Target: His-Xaa-Ser system protein HxsD

Target sequence: MRIYHDIKRIGFHDTIHILQRALTFAYEDYLFEPEVTFETNRFIVIYKKSDIKICMELSMCELEYSKITLEEFALRIKNRVISQYRNEMDKLYNGACEC

Starting minibinder sequence: GREEAIRELKRRARRLYENDRRLDGHMPALDALELALRGLFAYMRGDDERARELARELRRRATRARGRISPETFDSALEFAARVERAV

All structures and effects described here are computed predictions, unverified by measurement.

## Mutant 1: F41E

Predicted affinity with F41E improves over the starting design, the initial baseline. On binder helix 2, F41 lies against target L92, G95 and A96, whereas glutamate only grazes L92 and A96. Binder R38 also loses its salt bridge to target D51, so the contacts do not explain the gain. F41E is carried forward.

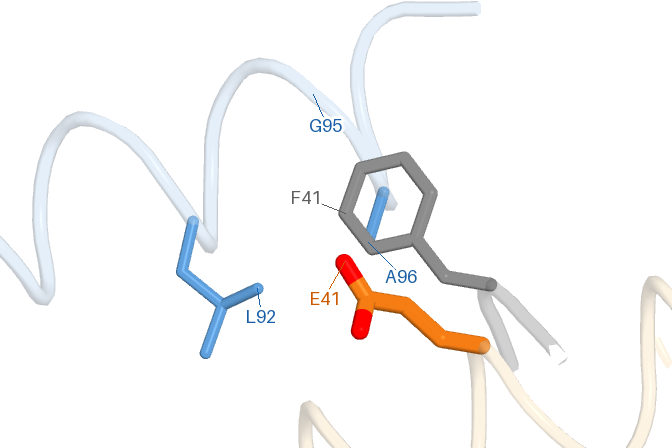
F41E beside target L92, G95 and A96, with the old side chain gray, the new one orange and target residues blue. The close-ups each come from a single predicted structure, whose polar contacts are dashed; the text goes by what most predictions agree on, which may be fewer bonds.

## Mutant 2: G25N

The G25N variant is predicted to associate about as readily as the baseline. This binder loop glycine only brushes target I82 and R86, and asparagine adds merely a glancing contact with target Y27. The baseline keeps glycine.

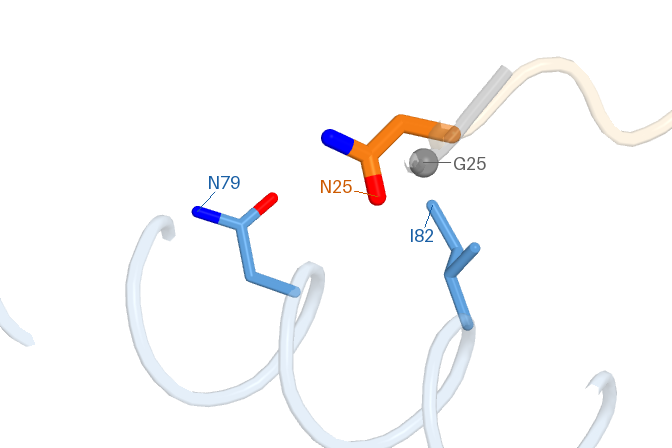
G25N near target N79 and I82.

## Mutant 3: P28V+E34S

What P28V+E34S does in the model is reduce binding sharply, leaving no reliable bound arrangement. In the baseline, binder P28 rests on target Y27, while binder E34 forms a salt bridge with target K49 and hydrogen bonds with S50 and Y85. Short, neutral serine probably cannot sustain that network. The pair is dropped.

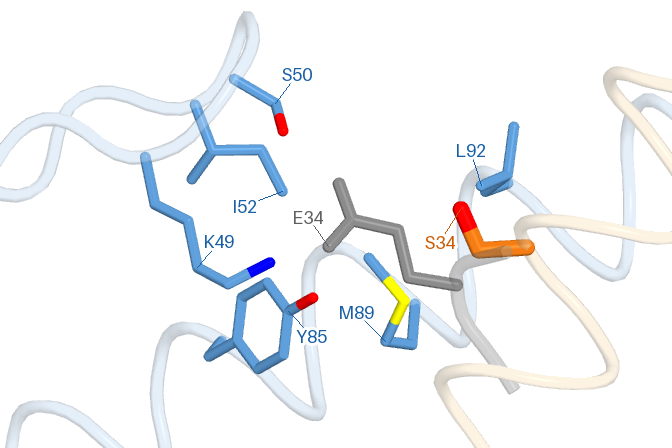
E34S overlaid on the baseline pose, near target K49, S50 and Y85.

## Mutant 4: R14I+L37I

R14I+L37I in the binder is expected to lower affinity greatly and is not retained. Both original side chains lie against target Y93, and L37 also meets target L92. Beta-branched isoleucines may fit this surface poorly, but the mutant cannot be placed with confidence, and neither replacement is tested alone.

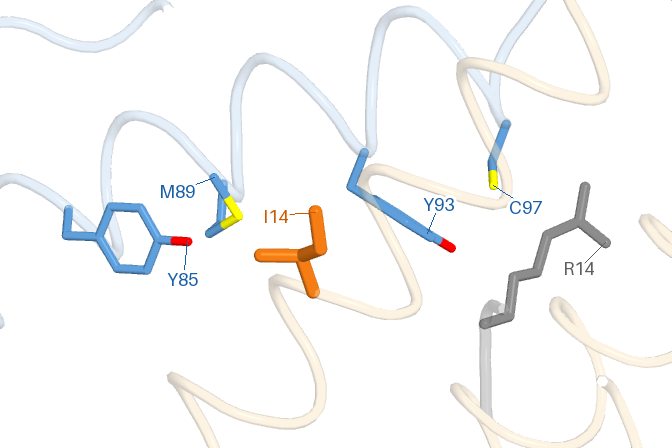
R14I overlaid on the baseline pose, near target Y93 and C97.

## Mutant 5: Y17R+R21E

Predicted affinity with Y17R+R21E declines steeply from the baseline, which stands. Target D90 ordinarily accepts a hydrogen bond from binder Y17 and pairs with binder R21. The mutant's placement is uncertain, but it plausibly suffers from putting an acid beside D90, from removing the ring that covers target Y93, or both.

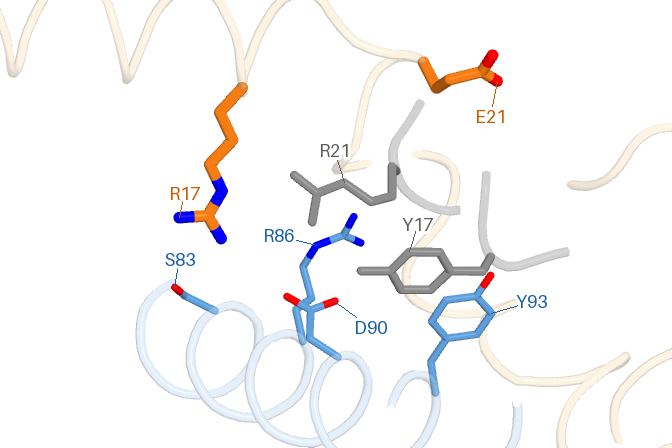
Y17R+R21E overlaid on the baseline pose, near target R86, D90 and Y93.

## Mutant 6: D20V+H26N

The D20V+H26N variant is predicted to associate more readily than the baseline and replaces it. Binder D20 gives up a salt bridge and a backbone hydrogen bond to target R86, and valine makes no lasting target contact. Neither histidine nor asparagine at binder position 26 engages the target steadily. The contacts leave the gain unexplained, and neither replacement can be credited alone.

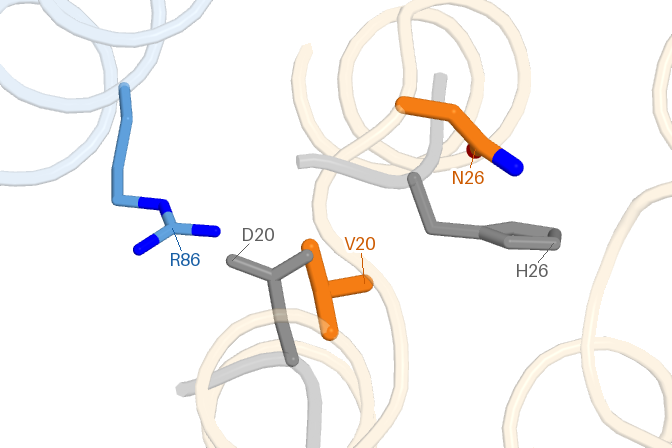
D20V+H26N shown with target R86.

## Mutant 7: K10W

The modelled effect of K10W is a severe loss of binding, with no dependable pose. On binder helix 1, K10 leans on target C97, near the end of the target chain. A rigid indole may be too bulky where a flexible lysine fits. Lysine stays.

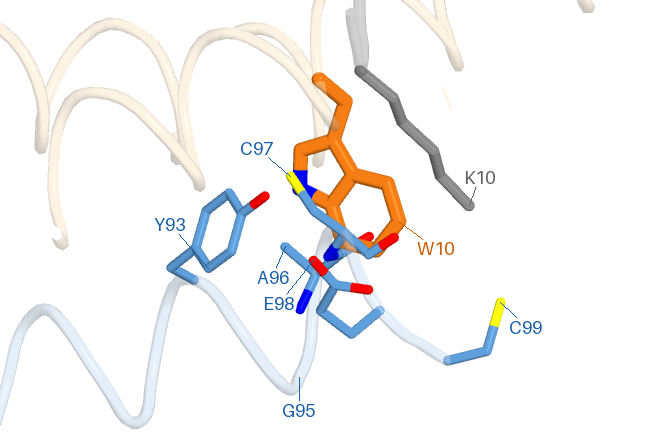
K10W overlaid on the baseline pose, near target A96, C97 and E98.

## Mutant 8: K10V+A13V

K10V+A13V is expected to weaken affinity substantially and is discarded. Binder K10 contacts target C97, while binder A13 just reaches target Y93 and C97. Valines could shorten the first contact, crowd the second or destabilize the helix; without a trustworthy pose, the cause remains open.

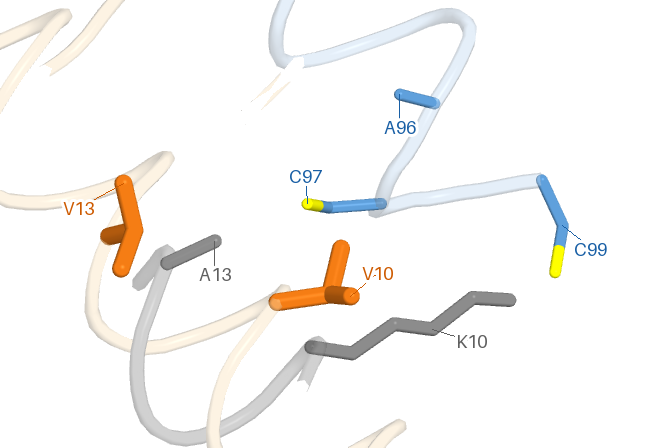
K10V+A13V overlaid on the baseline pose, near target A96, C97 and C99.

## Mutant 9: G25D+D31E

Computed affinity with G25D+D31E falls below the baseline. Binder D25 gains a salt bridge to target R86. However, binder D31 bridges to target K49 and hydrogen-bonds to target Y27, and the longer glutamate does neither. This suggests that reach matters as well as charge at position 31. Neither replacement is kept.

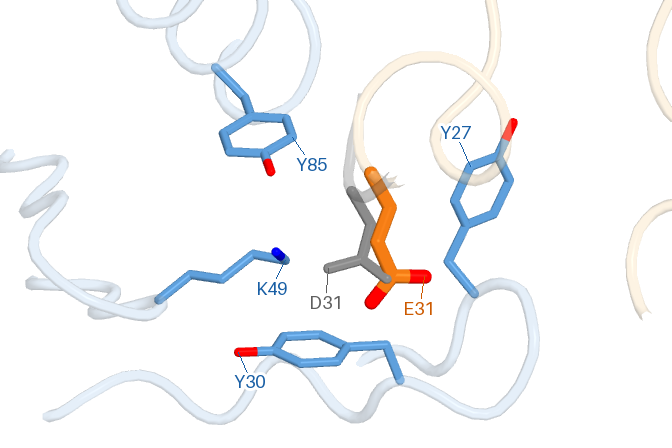
D31E beside target Y27, Y30, K49 and Y85.

## Mutant 10: R21M+M27V

The R21M+M27V variant is predicted to bind more readily than the baseline. At binder position 21, methionine trades the salt bridge with target D90 for packing against target R86 and M89 and a backbone hydrogen bond to R86. At binder position 27, valine keeps target F32 and I82 but exchanges F25 and Y85 for Y27 and Y30. Better nonpolar fit at either site may be responsible, and both replacements are carried forward.

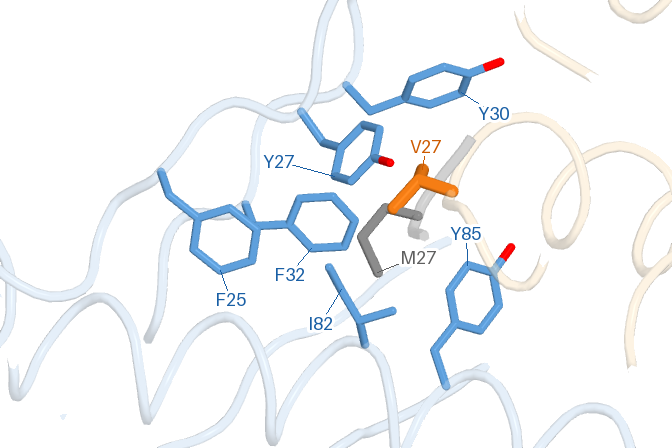
M27V among target F25, Y27, Y30, F32, I82 and Y85.

## Mutant 11: E34Q

What E34Q does is reduce predicted binding. Glutamine preserves the hydrogen bond to target Y85 and the contact with M89, and adds a hydrogen bond to target D51, but forfeits the salt bridge to target K49. Because the side chains are similar in size, the negative charge is probably what matters. The baseline keeps E34.

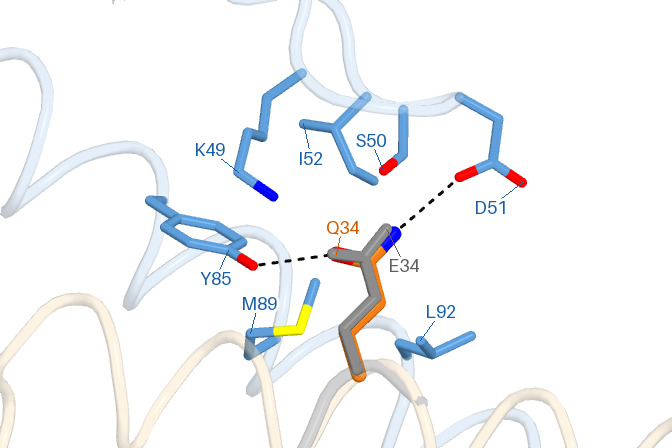
E34Q beside target K49, D51, Y85 and M89.

## Mutant 12: P28V

P28V in the binder is expected to raise affinity and joins the baseline. Early in helix 2, proline meets target Y27, whereas valine reaches both Y27 and Y30, plausibly covering these aromatic rings better. Neighboring binder V27 shifts toward target F25, and binder R38 regains its salt bridge to target D51. The result points to E34S as the liability in mutant 3, although the baseline has since changed.

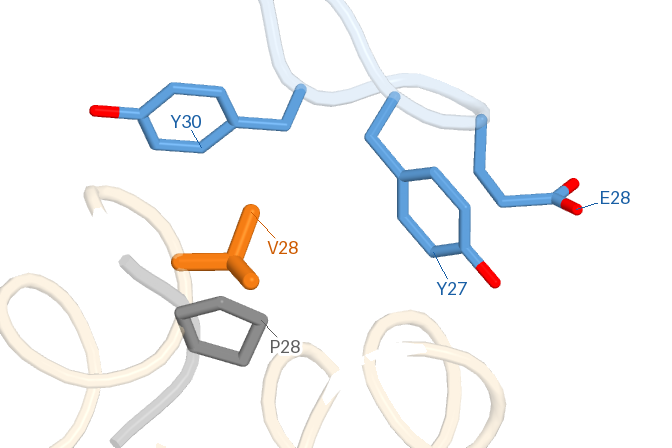
P28V beside target Y27, E28 and Y30.

## Mutant 13: L33Y

Predicted affinity with L33Y drops far below the baseline, and no well-defined complex emerges. Binder L33, on helix 2, sits against target M89. Tyrosine's larger ring and polar hydroxyl probably suit this nonpolar contact poorly. Leucine is retained.

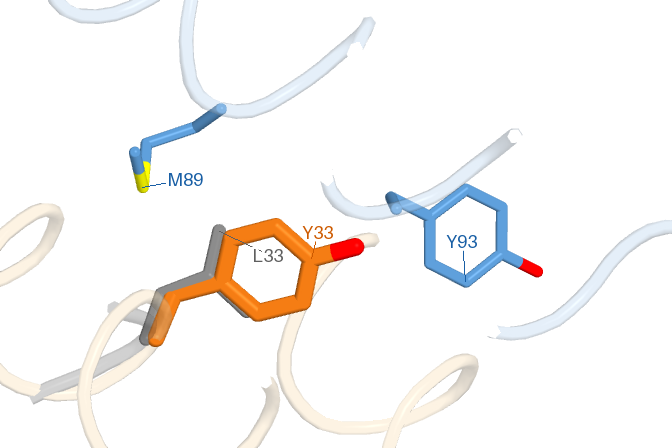
L33Y overlaid on the baseline pose, near target M89 and Y93.

## Mutant 14: Y17R+E34S

The Y17R+E34S variant is predicted to associate far less readily than the baseline and is set aside. It removes the binder tyrosine that engages target D90 and Y93, along with the glutamate that engages target K49, Y85 and M89. Losing anchors on both helices may explain why its position on the target is unresolved.

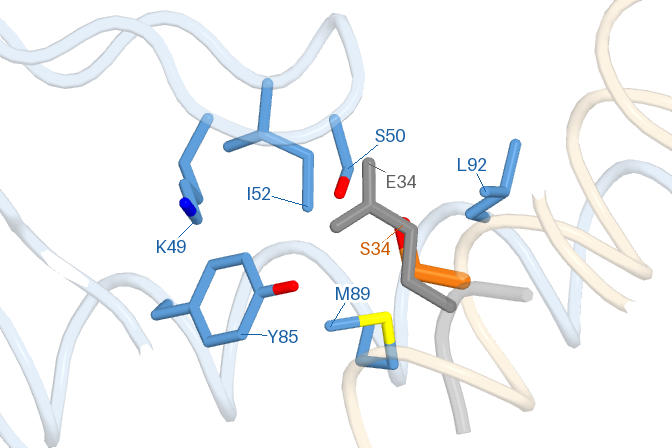
E34S near target K49, Y85 and M89.

## Mutant 15: D31H+A65V

The computed effect of D31H+A65V is a large reduction in binding. Binder H31 still lies against target Y30 and K49 but lacks aspartate's salt bridge to the lysine. On binder helix 3, A65V loses only a faint contact with target Y27. As in mutant 9, the missing K49 pairing is a likely but unisolated cause. The baseline is unchanged.

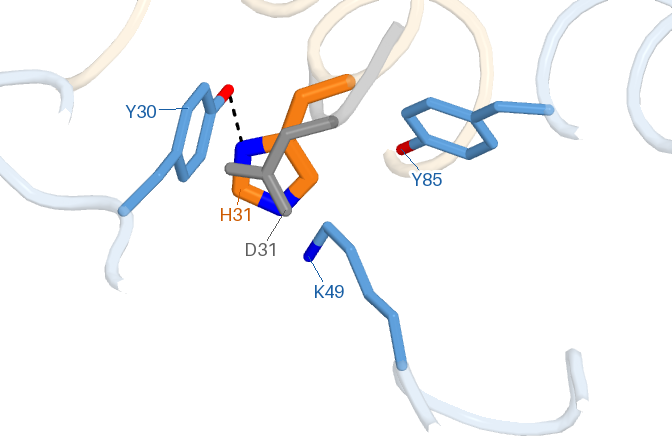
D31H beside target Y30, K49 and Y85.

## Mutant 16: L30V+E34Y

L30V+E34Y is expected to lower affinity drastically and is not adopted. Binder V30 keeps target Y85 and M89 but no longer reaches R86. Binder Y34 spreads across target S50, D51, I52, M89 and L92 and hydrogen-bonds to D51, yet loses glutamate's bonds to K49 and Y85. Broader packing apparently cannot offset these losses.

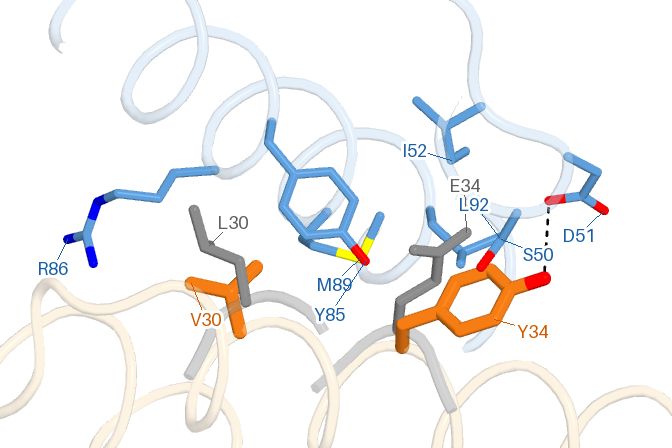
L30V+E34Y near target D51, Y85, R86 and M89.

## Mutant 17: Y17T+R60Y

Modelled affinity with Y17T+R60Y declines sharply from the baseline. Binder T17 still touches target Y93 but lacks tyrosine's hydrogen bond to target D90, presumably because it is too short. On binder helix 3, R60Y removes a salt bridge to target D29. Either loss could contribute, and the pair is dropped.

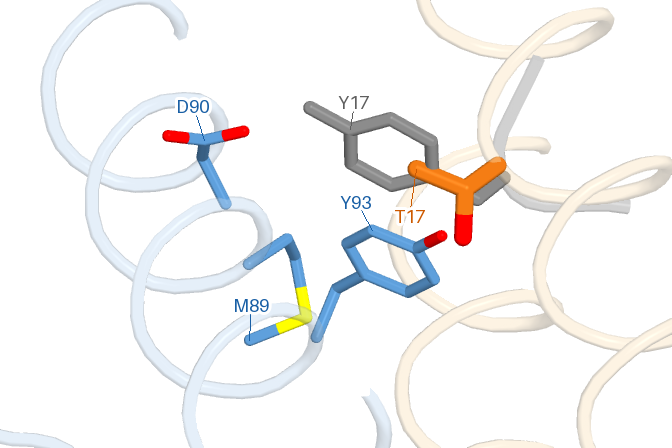
Y17T beside target M89, D90 and Y93.

## Overall design and target preferences

The best design is mutant 12, which carries D20V+R21M+H26N+M27V+P28V+F41E and is predicted to bind far better than the start.

Final sequence: GREEAIRELKRRARRLYENVMRLDGNVVALDALELALRGLEAYMRGDDERARELARELRRRATRARGRISPETFDSALEFAARVERAV

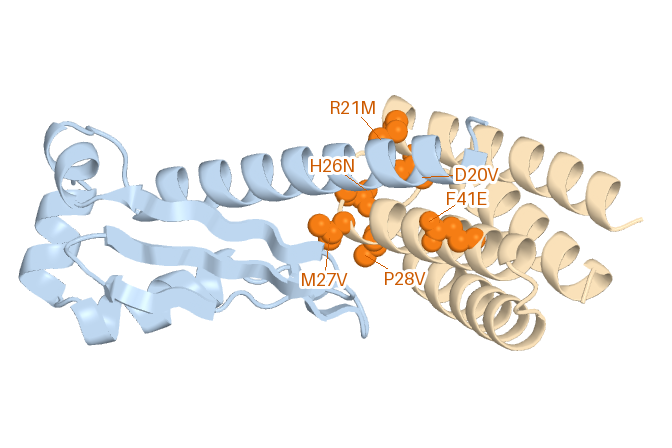
The final complex, with the target pale blue, the binder pale orange and side chains that differ from the start as orange spheres.

The predictions favor a binder that presents acids to target K49: aspartate at position 31 and glutamate at 34, the latter also bonding to target Y85. Around them, aliphatic side chains suit the surface. Binder V27 and V28 cover target F25, Y27 and Y30, while binder M21, L30, L33 and L37 line the target helix from Y85 to Y93. Tyrosine is favored at binder position 17, where it spans target D90 and Y93. Binder K10 and R14 rest on target C97 and Y93, and binder R38, R60 and R64 pair with target D51 or D29.

The predictions disfavor neutralizing E34 and placing bulky aromatics at binder positions 10 or 33. Paired replacements argue more tentatively against altering Y17 or D31, or introducing beta-branched residues at 10, 13, 14, 30 or 37. Binder position 41 needs no aromatic ring, and the salt bridges from positions 20 and 21 appear dispensable, whereas those to target K49 are best preserved.